# A nanobody against a bacterial dioxygenase

The surface this nanobody covers is a helical stretch of acidic and hydrophobic side chains, with a neighboring strand and loops. It belongs to 1,2-dihydroxy-3-keto-5-methylthiopentene dioxygenase from Gammaproteobacteria. Every structure and binding effect described here is a computational prediction, not a measurement.

Target sequence: MTQLYRDIDHAYRLRLCDTERSCIGARLAGIGVHYDHVPLPAVVFDEESRPDEIIGSYIEPLDRLMASMPRVALDVASVSISHPRRETIERELMVEHAHDAVESQVMVHGAGVLFMRTADTVFALSCEPGDYVRVPPGLRHWFRMDSSRSFRTIRFFENEARPRLSHRGEDMRGLFELVGDGLRETPGQSI

Starting nanobody: QVQLQESGGGLVQPGGSLRLSCAASGLTGSVRLRSWYRQAPGKERELVATTNYIDGRTQYADSVKGRFTISRDNAKNTVSLQMNSLKPEDTAVYYCNLWTSGGGIAYKYWGQGTQVTVSS

A model of the two together, with the target as the first chain:
């Protein structure tokens, strides 16, 4: 279940903010982030599944998601638990960074938390399969994998432009703590 | 270069029929999906019909079910939309799209659109 959290008083403590998808979308739109959710067909993939097969299995919901875009290219990004660089990638994803172009992805396997820093606060979005996020250029963000330590996304390249790193900040591992009732995650967990 | 060419639009009376065609040239990779969308003035582009090349399924918007039929001719790389029992609310620019994939990358292409006007 997708949930949005917000930092409390710049204290590195995340409180549940929104659980209803339309409210999550409206709040993220306020910081220039487009959020949507696309119901996905139930499909099982393994490490040997080809990217073209993965794309093909989701092509109908992807087409609808992209209906207003004149030019789009897609590829697949996968991190499995057996990936030889998994630990390095996991650490690198937790480093705060920004890109010089739009970064758009839909999660198709796994789960994790997308953190987004603004001048006023940090938002944390718990992502699940079907969640689409479009991050504007320059927005500081990082990503924490869930306990499965694997995920798969389909990436979108608007006008076929691939985003490049424009900022690299600090390692954000363990700096934030989840607080309050009704959390999907364990209260007091550092993330 | 992949190119899509729509044809068959025009002016028709309510209750009439039109057949739209969309020919594709320059294809690379495998075709995964072809769809028809439409956009009326002041409205967002909406899906009309889809043919999925992977599982063979077709889908239709509720507003056109029973009246419109999507079909394909793979030898000519053409997809068609047979539109029967046309209504004034079907007036729009109709666009075909196409998705191809190969080498782990997929691309979406659009035609330029063809005007359909249903008016008495």
């Amino acid at each position: 279940m997708t949930q949005l959290y917000r930092d409390i008083d710049h204290a590195y403590r995340l409180r549940l903010c929104d659980t209803e998808r339309s409210c999550i979308g409206a709040r993220l739109a306020g910081i220039g982030v487009h959020y949507d959710h696309v119901p996905l067909p139930a499909v099982v993939f393994d490490e040997e599944s080809r990217p073209d097969e993965i794309i093909g299995s989701y092509i109908e919901p992807l087409d609808r998601l992209m209906a207003s875009m004149p030019r789009v290219a897609l590829d697949v990004a996968s991190v499995s638990i057996s990936h030889p660089r998994r630990e390095t990638i996991e650490r690198e994803l937790m480093v705060e960074h920004a890109h010089d172009a739009v970064e758009s992805q839909v999660m198709v396997h796994g789960a994790g938390v997308l953190f987004m820093r603004t001048a006023d606060t940090v938002f944390a979005l718990s992502c699940e399969p079907g969640d689409y996020v479009r991050v504007p250029p320059g927005l500081r963000h990082w990503f924490r994998m869930d306990s499965s330590r694997s995920f798969r996304t389909i990436r979108f390249f608007e006008n076929e432009a691939r985003p490049r790193l424009s900022h690299r900040g600090e390692d954000m591992r363990g700096l934030f703590e989840l607080v309050g009732d009704g959390l999907r995650e364990t209260p007091g967990q550092s993330i | 270069q992949v190119q899509l060419q729509e044809s068959g639009g025009g002016l028709v009376q309510p209750g009439g029929s039109l057949r739209l065609s969309c020919a594709a040239s320059g294809l690379t990779g495998s075709v995964r999906l072809r769809s028809w969308y439409r956009q009326a003035p002041g409205k967002e582009r909406e899906l009309v019909a889809t043919t999925n090349y992977i599982d063979g399924r077709t889908q239709y918007a509720d507003s056109v079910k029973g009246r419109f039929t999507i079909s394909r001719d793979n030898a000519k790389n053409t997809v068609s939309l047979q539109m029967n029992s046309l209504k004034p609310e079907d007036t729009a620019v109709y666009y075909c799209n196409l998705w191809t994939s190969g080498g782990g990358i997929a691309y979406k292409y659009w035609g330029q659109g063809t005007q359909v006007t249903v008016s008495s």

Numbering runs sequentially along each chain, without an antibody scheme. Each variant is made from and compared with the parent, the best design so far.

## Contacts from CDR2 and CDR3

Q: Hypothetically, would Y107I make this nanobody worse or better at binding?

A: Far worse, the prediction says. In CDR3, Y107 lies against target A73 and E160, whereas isoleucine meets R71 instead. The shorter, branched side chain probably cannot reach the same patch.

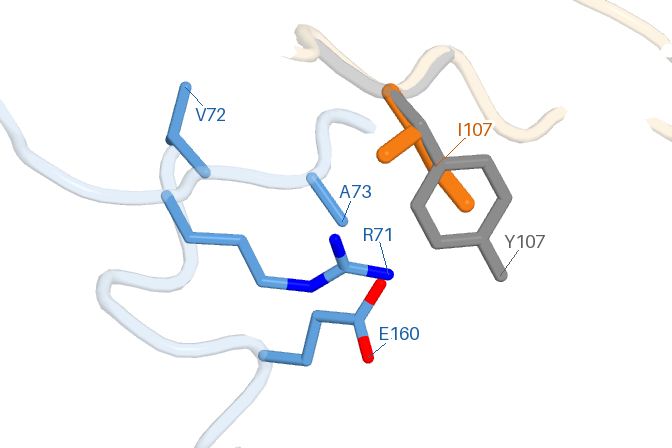
Y107I beside target R71, V72, A73 and E160, with the old side chain gray, the new one orange and the target's residues blue. Only one of the repeated predictions is pictured each time, with dashes for its possible hydrogen bonds; the text counts only contacts that most of the models share.

Q: Is T50Y/N97D an upgrade over the parent?

A: No, it is a large predicted downgrade. In CDR2, Y50 hydrogen-bonds to target E60, where threonine had no steady contact. In CDR3, however, N97's hydrogen bond to target D63 gives way to two neighboring negative charges. Repulsion is a plausible cause, though the substitutions are not separated.

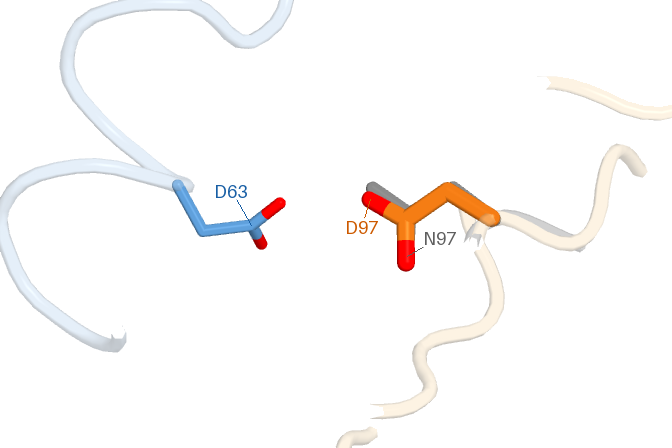
N97D with target D63.

Q: Is the I54V/D55T variant a poorer binder than the parent?

A: No, it is predicted to bind better and becomes the parent. Valine keeps isoleucine's CDR2 contact with target G56. The binder's D55 sits near the similarly charged target E60, which neutral threonine only grazes, so relief of repulsion may explain the gain.

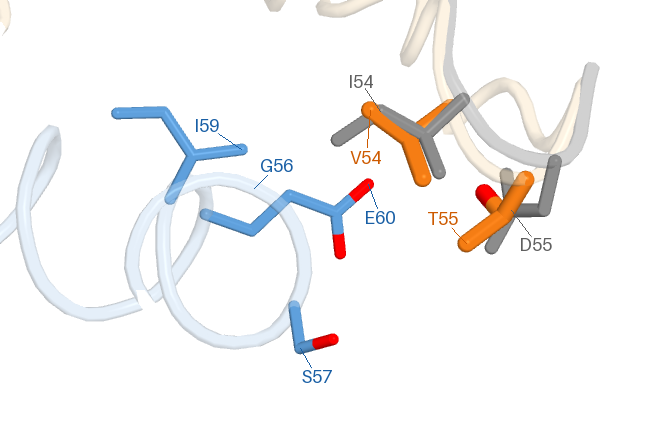
I54V/D55T with target G56, S57, I59 and E60.

## The helix and the adjoining strand

Q: What is the net effect of R32G/S35N on binding?

A: A large predicted loss, with no reliable placement on the target. In the parent's CDR1, R32 only brushes target D52 and I59, and S35 brushes D63. Such light contacts do not explain the result, although glycine might loosen the loop.

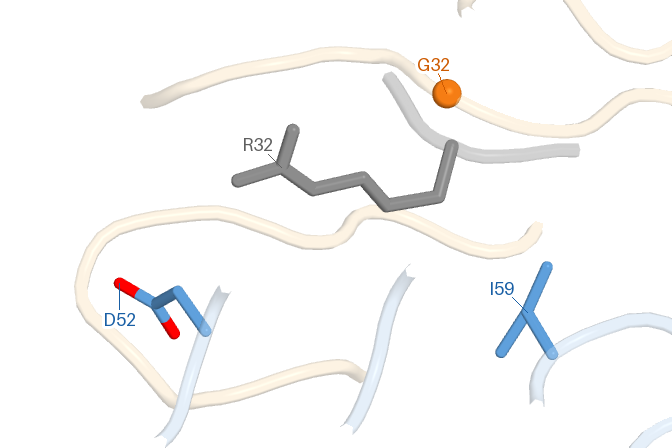
R32G near target D52 and I59, with the variant laid onto the parent's pose.

Q: Would S101I/Y107R weaken or strengthen binding?

A: The model says strengthen, and both substitutions are carried forward. In CDR3, S101 hardly reaches target D52, while isoleucine rests against D52 and I55. Arginine replaces tyrosine's packing with a salt bridge to target E160. Either could help, and arginine, like tyrosine, reaches the glutamate that I107 misses.

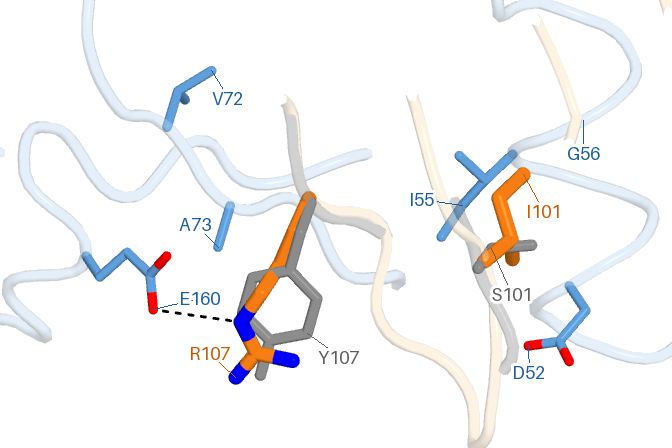
S101I/Y107R with target D52, I55, G56, V72, A73 and E160.

Q: Is R32K/I101K an upgrade?

A: No, it is a steep computed downgrade. K32 settles against target I59, where arginine skimmed D52, E53 and G56. K101 forms a salt bridge with target D52 but gives up isoleucine's contact with I55. The pose shifts, and the binder's N97 loses its hydrogen bond to target D63. The new charge pair apparently cannot compensate.

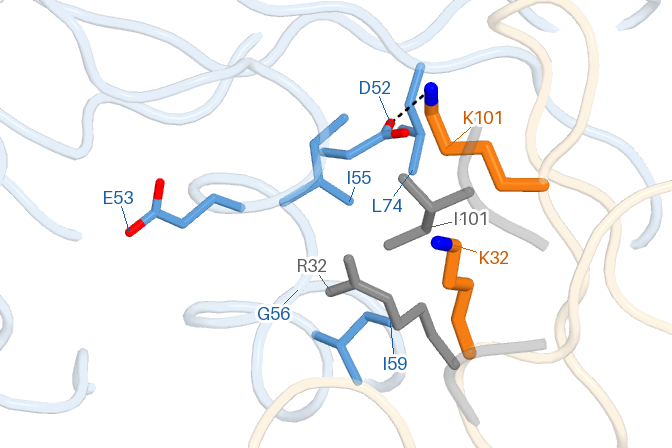
R32K/I101K with target D52, E53, I55, G56, I59 and L74.

Q: Is the S35L/A106L variant a poorer binder?

A: Yes, far poorer by prediction, and its position on the target is uncertain. In the parent, S35 lies at the edge of target D63. A106 in CDR3 nestles against target I55 and L74 and pairs backbone to backbone with L74. Leucine may be too bulky at either site.

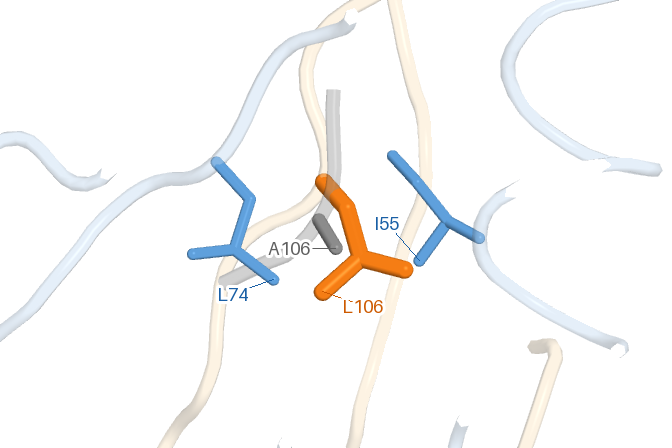
A106L with target I55 and L74.

## The acidic patch and its neighbors

Q: What is the net effect of N97M/G103N?

A: A predicted loss. At the CDR3 tip, N103 preserves glycine's backbone hydrogen bond to target D52. Methionine drops N97's hydrogen bond to target D63 and scarcely contacts it, making position 97 the likelier cause.

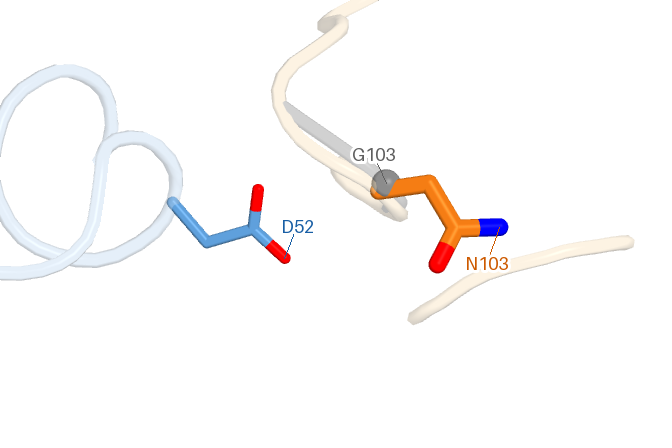
G103N with target D52.

Q: Would S35Q/G103T make binding worse or better?

A: Much worse, according to the model. Q35 hydrogen-bonds to target D63, which serine only brushes, but the binder's N97 loses its own bond there. T103 also lacks glycine's backbone bond to target D52. Glutamine may displace an existing partner rather than add one.

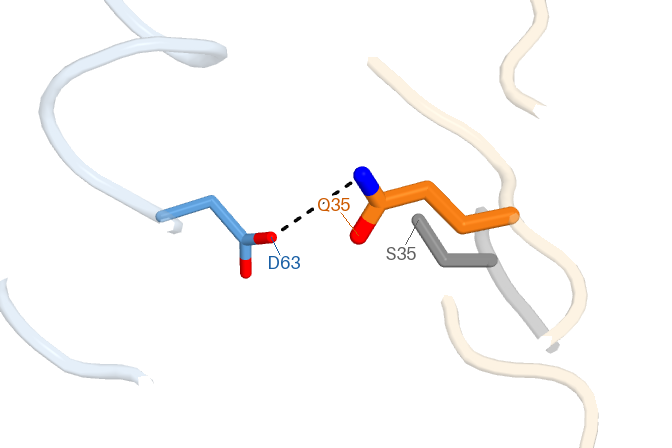
S35Q with target D63.

Q: Is L33D/Q59E an upgrade?

A: No, it is a major predicted downgrade, without a dependable pose. In the parent, L33 of CDR1 lies across target I59, E60 and D63, and Q59 of CDR2 hydrogen-bonds to E60. Both substitutions put negative charge opposite an acidic surface, probably trading these contacts for repulsion.

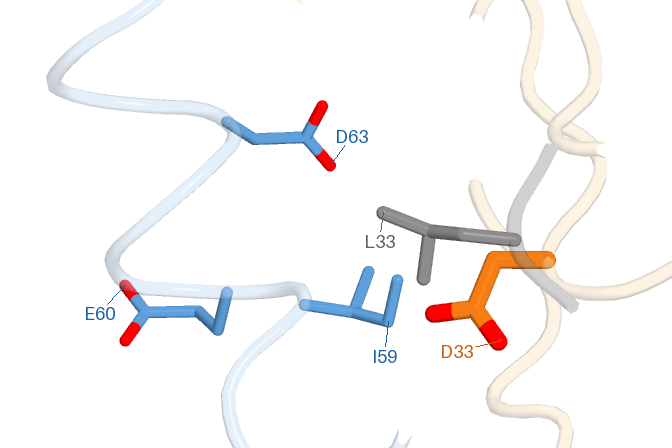
L33D with target I59, E60 and D63.

Q: Is the K108L variant a poorer binder?

A: No, it is predicted to be about equivalent, and the parent stays. In CDR3, K108 hydrogen-bonds to the backbone of target M66 and M69. Leucine packs against M66 instead, keeping both the side-chain contact and the backbone pairing with target V72. Hydrophobic packing seems to make up for the lost bonds.

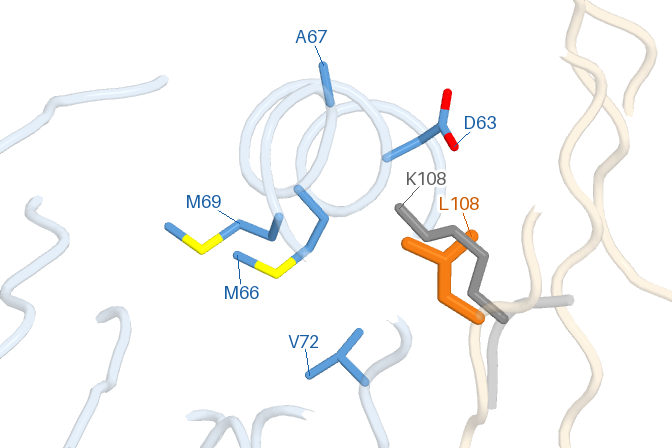
K108L with target D63, M66, A67, M69 and V72.

## Packing along the helix

Q: What is the net effect of R32L?

A: A predicted gain, making this the new parent. Arginine only skims target D52, E53 and G56, whereas leucine sits against D52 and I55. The binder's N52 adds a hydrogen bond to the target's G56 backbone, although I101 leaves target I55 and G103 loses its bond to D52. Leucine's compact hydrophobic shape may fit this part of the helix more closely.

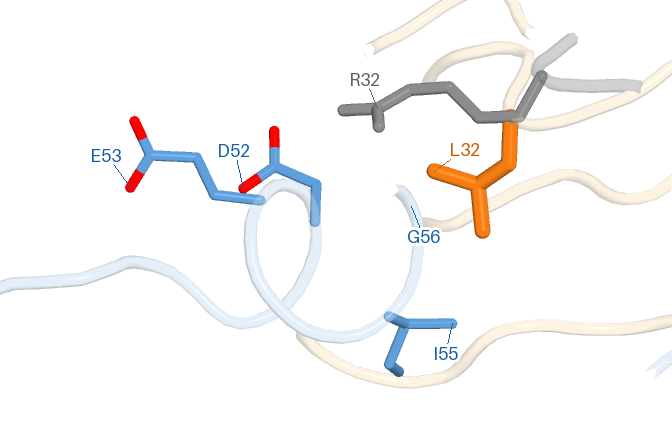
R32L with target D52, E53, I55 and G56.

Q: Would V54G/I101S weaken or strengthen binding?

A: Neither, in the model, so the parent is kept. Glycine gives up valine's contact with target G56, and serine loses isoleucine's packing on target P51 and D52. The binder's L32 moves from target I55 to G56 and I59, perhaps compensating. These two larger side chains appear dispensable in this parent.

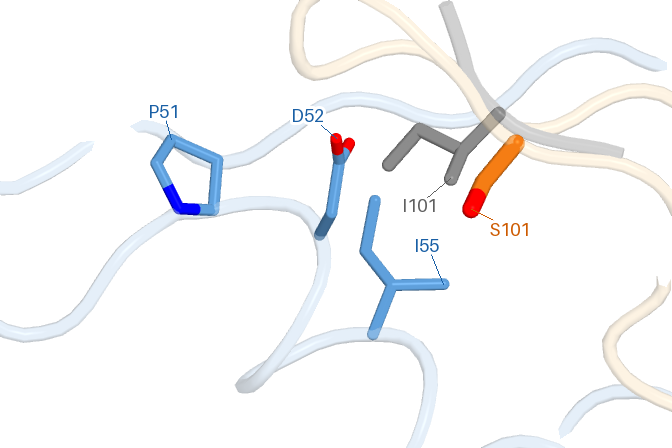
I101S with target P51, D52 and I55.

Q: Is L33W/V54S an upgrade?

A: No, it is a large predicted downgrade. Tryptophan keeps leucine's contact with target I59 but loses E60 and D63. Serine leaves valine's place on target G56 and only grazes D52. Framework residues Y37 and L47 lose target A67 and R64, respectively. Because position 54 tolerates glycine in the previous variant, the bulky ring is the stronger suspect.

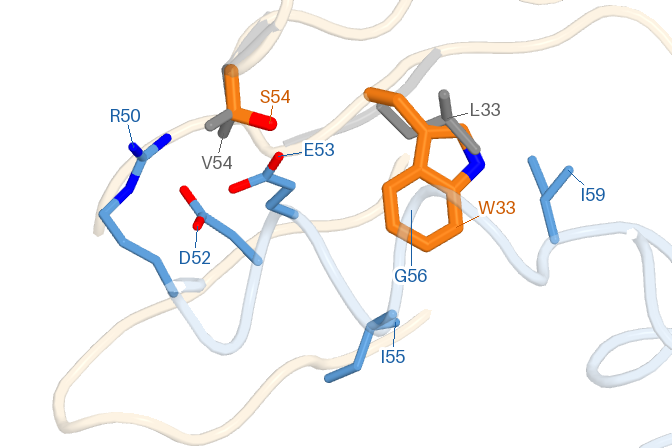
L33W/V54S with target R50, D52, E53, I55, G56 and I59, with the parent laid onto the new pose.

Q: Is the L32Y/L33H variant a poorer binder?

A: Yes, it is expected to be far poorer. Y32 keeps leucine's contact with target D52 but exchanges I55 for G56. H33 retains target I59 and hydrogen-bonds to E60, yet loses D63. The binder's Y37 and L47 again lose packing, suggesting that rings here push the framework away from the helix.

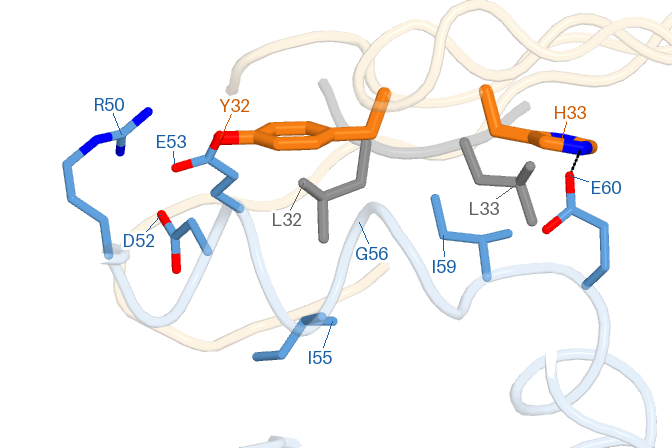
L32Y/L33H with target R50, D52, E53, I55, G56, I59 and E60.

Q: What is the net effect of W99M?

A: A computed loss. In CDR3, W99 spans target I59, D63, V72 and L74 and hydrogen-bonds to D63. Methionine keeps the packing on I59 and D63 and adds M66, but loses the strand contacts and the hydrogen bond. Tryptophan's broad ring and NH donor probably suit this junction of helix and strand.

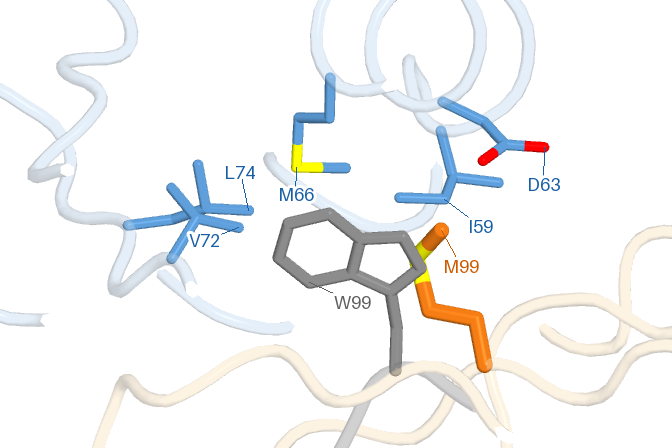
W99M with target I59, D63, M66, V72 and L74.

## What this surface asks of a binder

The best design carries R32L/I54V/D55T/S101I/Y107R. It is predicted to bind far better than the starting nanobody, with a confidently modelled interface.

Final nanobody: QVQLQESGGGLVQPGGSLRLSCAASGLTGSVLLRSWYRQAPGKERELVATTNYVTGRTQYADSVKGRFTISRDNAKNTVSLQMNSLKPEDTAVYYCNLWTIGGGIARKYWGQGTQVTVSS

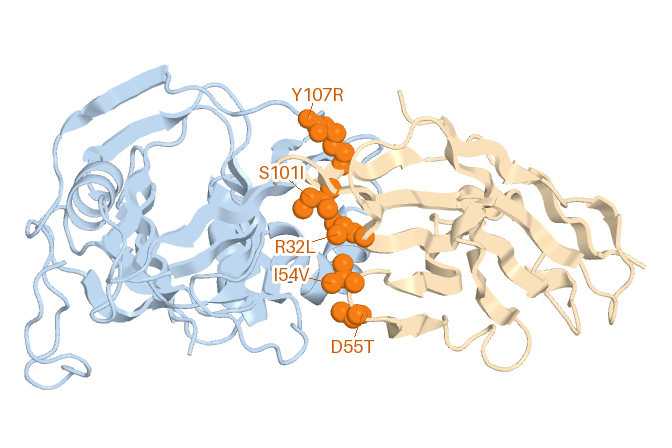
The final complex, with the target pale blue, the binder pale orange and side chains that differ from the start as orange spheres.

The predictions favor leucines at binder positions 32 and 33 along the helix, and tryptophan at 99 bridging helix and strand. They favor hydrogen-bond donors facing the target's acids: the binder's Y37, N97 and W99 meet D63, while its N52 and R57 meet E60. Position 107 appears to need a long side chain that reaches target E160, such as arginine or tyrosine.

Binder positions 106 and 108 pair with the target strand through their backbones. Alanine suits 106, while 108 accepts lysine or leucine. Positions 54 and 101 appear tolerant of smaller side chains.

The predictions disfavor negative charge near target E60 and D63, rings at binder position 33, and side chains larger than serine at 35, though all of that evidence comes from paired substitutions. They also warn against gaining a hydrogen bond or salt bridge at the cost of the existing contacts around target D63.